A nanobody against a helical face of dihydroneopterin aldolase

An arginine stood out in the site, hydrogen bonded to the backbone of the nanobody's CDR3 loop beside two helices rich in small and nonpolar side chains. It belonged to the target, 7,8-dihydroneopterin aldolase from Halothiobacillus. All structures and outcomes were computed rather than measured, each effect coming from a comparison of predicted interfaces.

Target sequence: MSAKLSTADDWDWIVIDQLEFDAIIGIYPHEREQVQPLRVDLRLGVEPIHAAVQSDDISTTVDYQRVCETVMALAQSGQFNLVETLAQRCADALFAAFPIQAIQLSVSKPLALPYTRGVGVEIFRRRPVVEFEL

Starting nanobody: QVQLVESGGGLVQAGGSLRLSCAASGFTDSIFLLAWFRRAPGKEREFVAAIIRSIGTTFYTDSVKGRFTISRDHAKNTVSLQMNSLRPEDTAVYYCATFDIDTGGFYWGQGTRVTVSA

In silico complex, binder last:
């Protein structure tokens, strides 16, 4: 019998719903010249929250305020063309900055098409094996 | 290409302080994070601290909180690590690293050795 450190079946998930902010995103001329609203939803797979429950201490869990700040700073710094690129860079930066095992992330442009609630991308990523934890 | 040059490593007694510095040069426009990692003998490289270049938000591994302070000079693309109350377990090679927003990867310096004697 071998011990496993973690798998998807073992993770708990931190939820950030409907993080909204303005950024430059998209390929059309009006999108390059003016910010538009973005909506981001996140599920962060972490080792079980057992220690946080035992201690009731913020230092034992992922700080979701810092996660939101990281995502917003990345999107506003990057001025990406594609929501796909923004989504991937968010995952890359979050794995670099936080001790998370997996990310489910959606990025949408809620105002891009008037007949939708938004268009965008949803991705799922596991922590790369060779990356350092933050 | 980004080039990273660390300085400030050395030998110090437990309880002492050191300040590490790292200068980034070359194509630096795409740097999102400035960070320090360390590798102790026989161990994997581990995260120590990071700062978001644009907004100054900082991150620390638990074992260094309250003792180490990361800071940056935005205009010069430099990052520093003030290390106070050093312990023998802080002995490691310390690496400057930058997270690149365009590639989603890290660039690494050569490292600077810090030895903390009992």
């Amino acid at each position: 019998m071998s011990a496993k450190l973690s798998t998807a079946d073992d993770w708990d998930w931190i939820v950030i719903d409907q993080l909204e902010f303005d950024a430059i995103i998209g390929i059309y001329p009006h999108e390059r010249e003016q910010v538009q609203p973005l909506r981001v939803d996140l599920r962060l797979g972490v080792e079980p929250i057992h220690a946080a429950v035992q201690s009731d201490d913020i230092s034992t869990t992922v700080d979701y305020q810092r996660v939101c700040e990281t995502v917003m700073a990345l999107a506003q710094s990057g001025q990406f063309n594609l929501v796909e690129t923004l989504a991937q860079r968010c995952a890359d930066a979050l794995f670099a900055a936080f001790p998370i095992q997996a990310i489910q992330l959606s990025v949408s442009k809620p105002l891009a098409l008037p007949y939708t609630r938004g268009v965008g991308v949803e991705i799922f990523r596991r922590r790369p094996v060779v990356e350092f934890e933050l | 290409q980004v080039q990273l040059v660390e300085s400030g490593g050395g030998l110090v007694q437990a309880g002492g302080s050191l300040r590490l510095s790292c200068a980034a040069s070359g194509f630096t426009d795409s740097i999102f994070l400035l960070a320090w990692f360390r590798r102790a003998p026989g161990k994997e490289r581990e995260f120590v601290a990071a700062i978001i270049r644009s907004i100054g938000t900082t991150f620390y591994t638990d074992s260094v909180k309250g003792r180490f302070t990361i800071s940056r000079d935005h205009a010069k693309n430099t990052v520093s690590l003030q290390m106070n109350s050093l312990r023998p377990e802080d002995t490691a090679v310390y690496y400057c690293a930058t997270f690149d927003i365009d590639t989603g990867g890290f660039y690494w310096g050569q490292g600077t050795r810090v030895t903390v004697s009992a």

Residues were numbered sequentially along each chain, without an antibody numbering scheme. Every replacement was made in the nanobody, and each mutant was compared with the best design so far, called the template.

(1) The first mutant combined Thr57Ser in CDR2 with Phe106Tyr in CDR3. Thr57 had rested against target Arg66 and hydrogen bonded to Glu69, while Phe106 had covered target Ala96. The mutant was predicted to associate far less readily than the template. No reliable pose emerged, and the loss could not be assigned to either replacement.

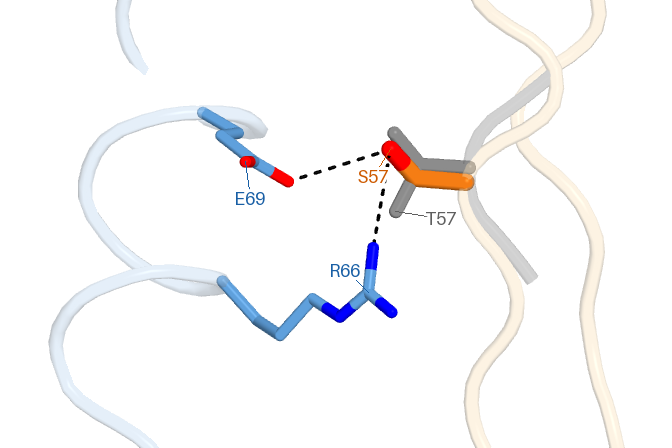
Thr57Ser beside target Arg66 and Glu69, with the old side chain gray, the new one orange and target residues blue. Each close-up shows one of several predicted models, with close polar atoms joined by dashes; only those that persist from model to model count as bonds in the text.

(2) Phe106Tyr, over target Ala96, was next paired with Thr103Ile, at a CDR3 position that had only grazed target Arg89. Much weaker binding was predicted, and the starting design remained the template. The complex was again uncertain. Tyr106 was common to both losses but had not been tested alone.

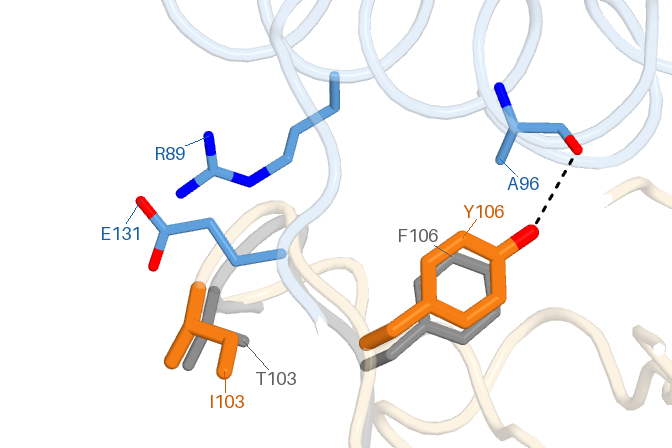
Phe106Tyr and Thr103Ile near target Arg89, Ala96 and Glu131.

(3) Thr103Ile, at the edge of target Arg89, was combined with Phe99Trp in CDR3, where the phenyl ring had lain against target Asp92 and Ala93. Predicted binding improved, and this mutant became the template. Trp99 kept both contacts and reached target Ala96, whereas Ile103 stayed peripheral. The larger ring plausibly covered more of the helix, although this pair did not isolate its effect.

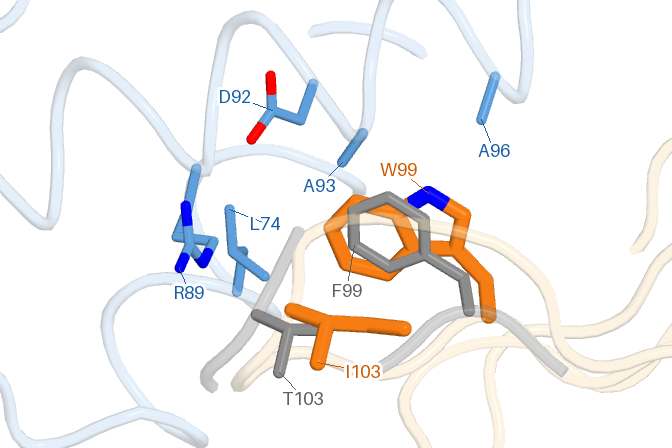
Phe99Trp and Thr103Ile with target Leu74, Arg89, Asp92, Ala93 and Ala96.

(4) Asp102Asn and Phe106Tyr were introduced together in CDR3. The backbone of Asp102 had bonded to target Arg89, and Phe106 had touched target Ala96. The mutant was predicted to associate more readily, and both replacements were kept. Both contacts survived, and nanobody Trp99 now also met target Leu74. Ile103 and Tyr106, unfavorable as a pair in mutant 2, were thus accepted alongside Trp99 and Asn102, suggesting that their effect depended on the rest of the loop.

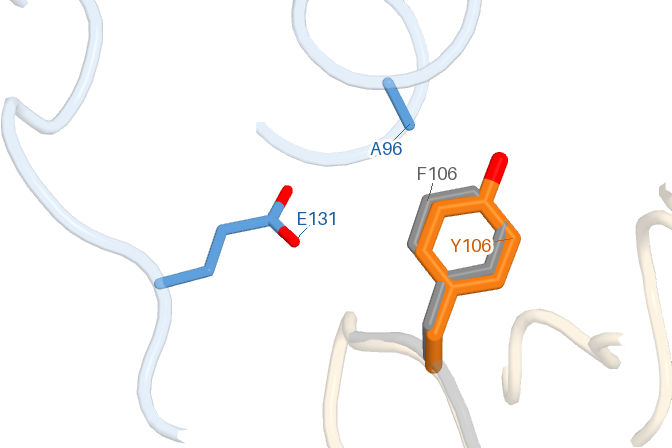
Phe106Tyr beside target Ala96 and Glu131.

(5) Gly104Asn added a side chain where CDR3 had lightly brushed target Arg89 and Asp92. The mutant was expected to bind much more weakly than the template and was set aside. It had no dependable pose. Glycine may have allowed a backbone turn or a close approach that asparagine could not.

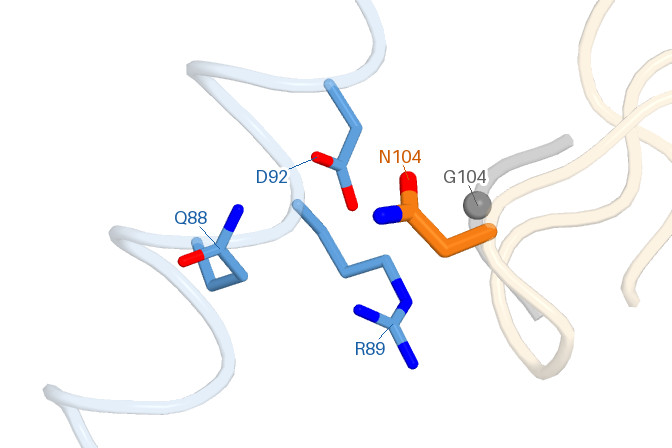
Gly104Asn laid onto the template's pose, near target Gln88, Arg89 and Asp92.

(6) Ile52Asn altered a CDR2 residue that had leaned on target Thr70. Relative to the template, predicted binding deteriorated sharply, and Ile52 stayed. The nanobody could not be placed with confidence, perhaps because an amide, costly to strip of water, was a poor substitute for hydrocarbon against the threonine.

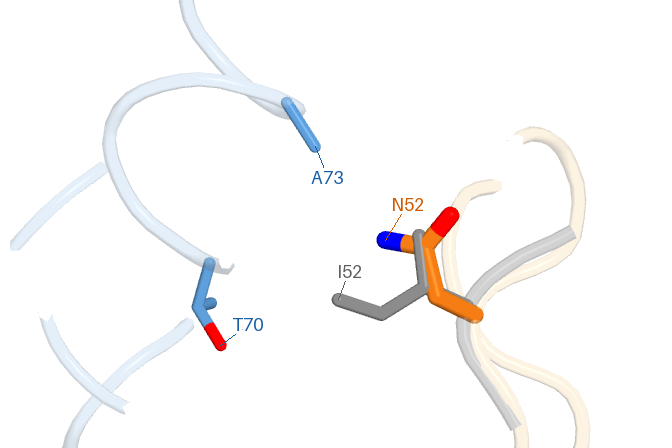
Ile52Asn beside target Thr70 and Ala73.

(7) Phe32Ile removed the CDR1 ring that had spanned target Thr70, Ala73 and Leu74. The mutant was predicted to associate far less readily and was dropped. No convincing complex formed in the model. A shorter, branched side chain probably could not cover these neighboring helical turns as the flat ring had.

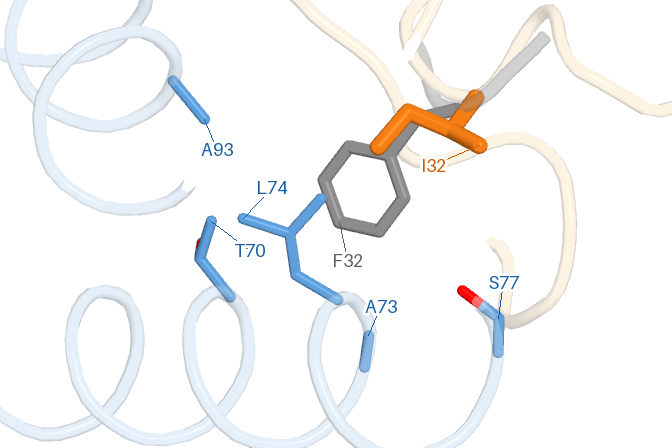
Phe32Ile with target Thr70, Ala73, Leu74, Ser77 and Ala93.

(8) Phe59Ile made the same exchange in CDR2, where the ring had contacted target Arg66, Ala97 and Phe98. Stronger binding was predicted, and the mutant became the template. Ile59 retained only target Phe98, while framework Phe47 took up target Ala97 and nanobody Ile55 left target Glu69. The smaller residue may have let the framework settle closer, but the contacts alone did not explain the gain.

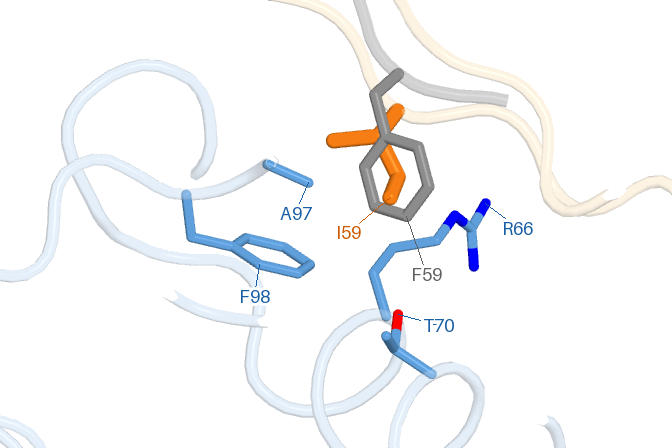
Phe59Ile with target Arg66, Thr70, Ala97 and Phe98.

(9) Ile101Gln changed a CDR3 residue that had nestled among target Leu74, Ser77 and Phe80, its backbone bonded to target Arg89. Predicted binding deteriorated greatly, leaving the template unchanged. The pose was unresolved. This largely nonpolar patch presumably offered a buried amide too few hydrogen bonding partners.

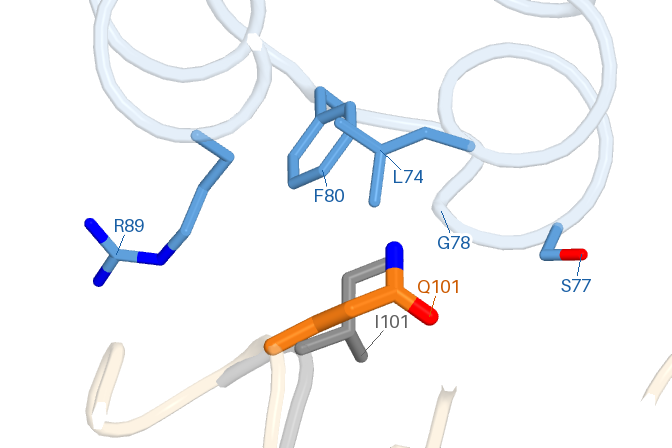
Ile101Gln laid onto the template's pose, among target Leu74, Ser77, Gly78, Phe80 and Arg89.

(10) Phe32Ile and Ile101Phe swapped two side chains that had shared target Leu74, the first also touching Thr70 and Ala73, the second Ser77 and Phe80. The mutant was predicted to associate far less readily and was not kept. It gave no trustworthy pose. Since Phe32Ile had been damaging alone, the result showed only that a ring at 101 did not rescue it.

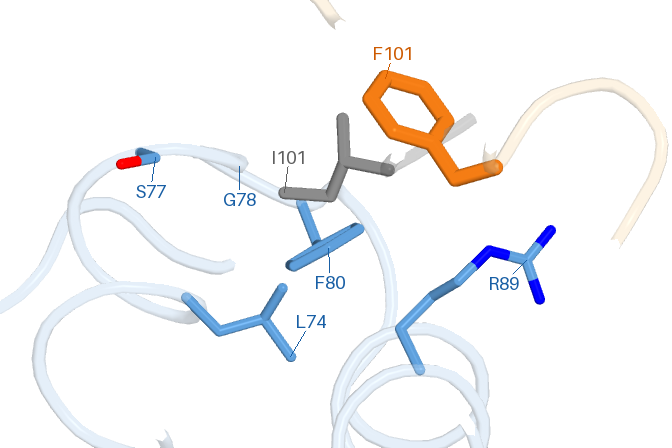
Ile101Phe laid onto the template's pose, among target Leu74, Ser77, Gly78, Phe80 and Arg89.

(11) The reversion Ile59Phe accompanied Ile101Leu. Ile59 had touched target Phe98, and Ile101 target Leu74, Ser77, Phe80 and Arg89. Much weaker binding was expected, so both isoleucines stayed. Phe59 recovered its former contacts, but Leu101 lost target Phe80. Nanobody Glu44 and Phe47 parted from target Phe132 and Ala97, respectively, and Tyr106 lost a hydrogen bond to the backbone of target Ala96. Undoing mutant 8 probably contributed, and leucine's different branching may have added to the cost.

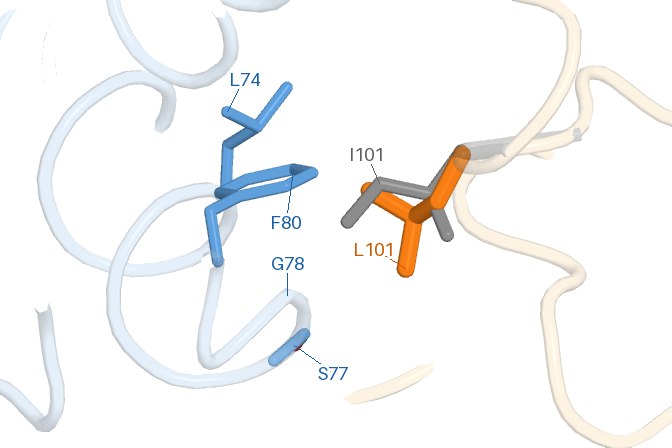
Ile101Leu beside target Leu74, Ser77, Gly78 and Phe80.

(12) Ser54Ile in CDR2 was paired with Trp99Met. Ser54 had skimmed target Ala73 and Ser77, whereas Trp99 had covered target Leu74, Asp92, Ala93 and Ala96. Predicted binding fell steeply, and the template stood. Ile54 remained marginal, and Met99 met only target Arg89 and Ala93. Despite new packing elsewhere, hydrogen bonds from nanobody Thr58 to target Arg66 and from Tyr106 to target Ala96 disappeared. Loss of the broad indole seemed the likelier cause, though it was not isolated.

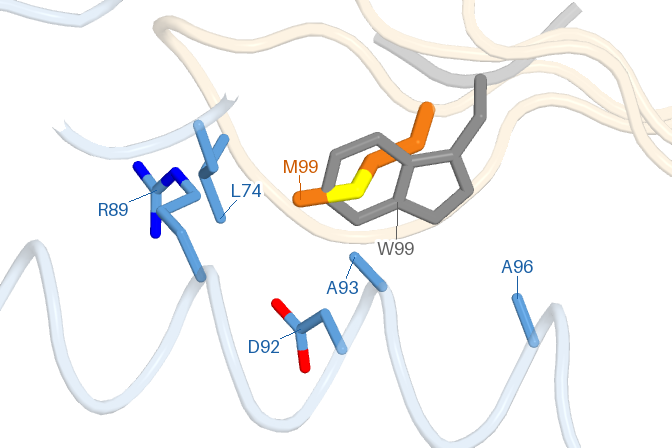
Trp99Met with target Leu74, Arg89, Asp92, Ala93 and Ala96.

(13) Ile59Met and Trp99Leu replaced the neighbor of target Phe98 and the ring bridging the two target helices. The mutant was predicted to associate far less readily and was discarded. Met59 added target Ala97, but Leu99 held only target Asp92 and Ala93, and nanobody Tyr106 again lost its hydrogen bond. This was consistent with a need for breadth at 99, without excluding a cost from Met59.

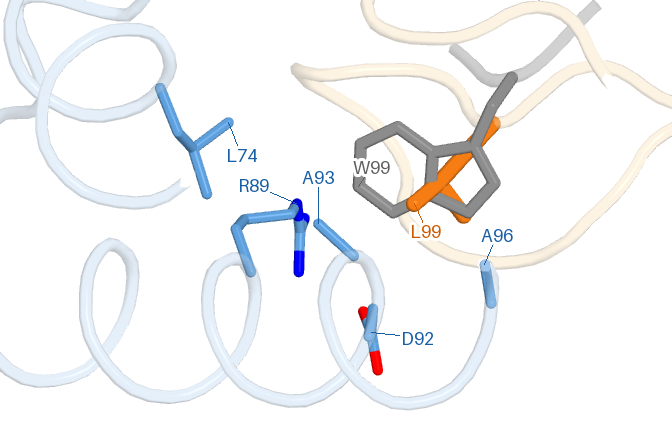
Trp99Leu with target Leu74, Arg89, Asp92, Ala93 and Ala96.

(14) Ile55Thr shortened a CDR2 side chain that had rested on target Ala73. Binding was expected to be on par with the template, which was retained. Thr55 scarcely reached the alanine, but nanobody Phe32, Ile52 and Thr57 gained packing against target Ser77, Ala73 and Glu69, respectively. These adjustments may have offset the loss.

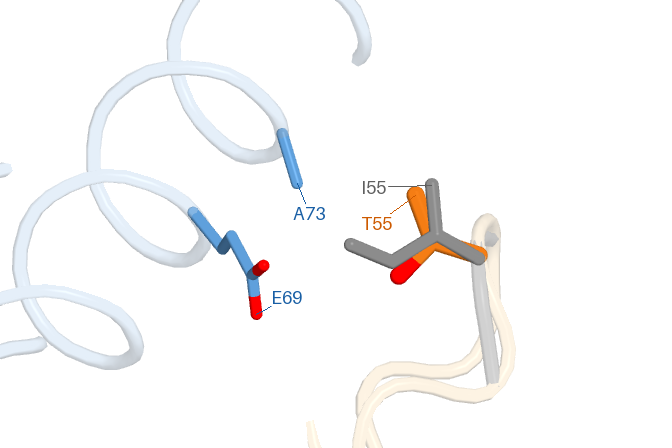
Ile55Thr beside target Glu69 and Ala73.

(15) Trp99Phe restored the original ring where the indole had touched target Leu74, Asp92, Ala93 and Ala96. Relative to the template, predicted binding deteriorated, and Trp99 stayed. Phe99 kept all but Leu74, and the hydrogen bond from nanobody Tyr106 to target Ala96 was lost. This single replacement isolated a benefit of tryptophan, probably its reach across both helices.

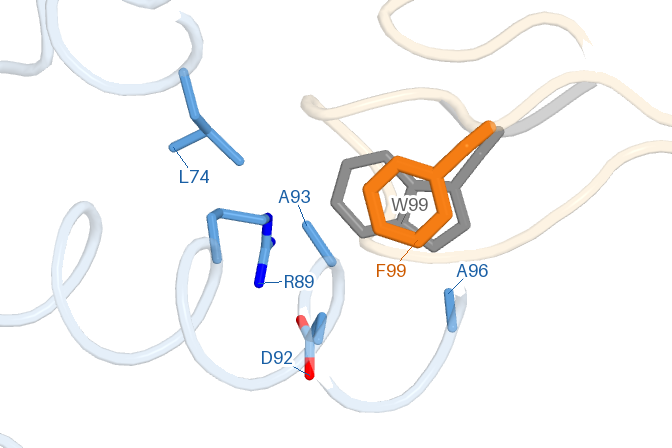
Trp99Phe with target Leu74, Arg89, Asp92, Ala93 and Ala96.

(16) Phe32Gln put a flexible amide in place of the ring over target Thr70, Ala73 and Leu74. The mutant was predicted to associate far less readily and was rejected. No reliable pose was found. With both isoleucine and glutamine disfavored, the position appeared to need a broad, flat, nonpolar face.

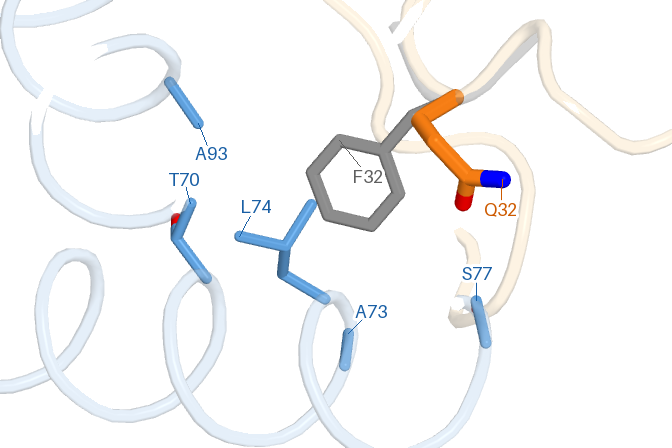
Phe32Gln laid onto the template's pose, near target Thr70, Ala73, Leu74, Ser77 and Ala93.

The best design overall was mutant 8, carrying Phe59Ile, Phe99Trp, Asp102Asn, Thr103Ile and Phe106Tyr. Its interface was modelled with confidence, and its predicted binding was far better than that of the starting nanobody.

Final nanobody: QVQLVESGGGLVQAGGSLRLSCAASGFTDSIFLLAWFRRAPGKEREFVAAIIRSIGTTIYTDSVKGRFTISRDHAKNTVSLQMNSLRPEDTAVYYCATWDINIGGYYWGQGTRVTVSA

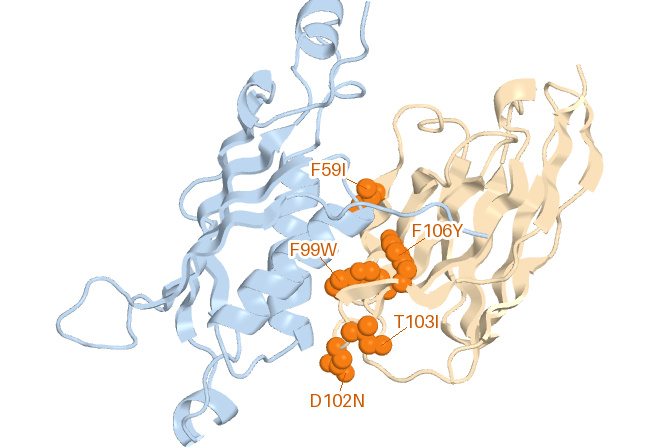
The whole final complex, with the target pale blue, the nanobody pale orange and side chains that differ from the start as orange spheres.

Against this target, the predictions favored broad nonpolar side chains converging on target Leu74: phenylalanine at nanobody position 32, tryptophan at 99 and isoleucine at 101, the last also reaching target Phe80. In CDR2 they favored isoleucine at 52 against target Thr70, and isoleucine over phenylalanine at 59 against target Phe98. Hydrogen bonds surrounded this core, joining the nanobody backbone at 101 and 102 to target Arg89, the backbone at 58 to target Arg66, Thr57 to target Glu69, and Tyr106 to the backbone of target Ala96, although none was tested in isolation. Position 55 tolerated the smaller, more polar threonine. The predictions argued against amide side chains at 32, 52 and 101, loss of the ring at 32, smaller residues at 99, and asparagine in place of Gly104.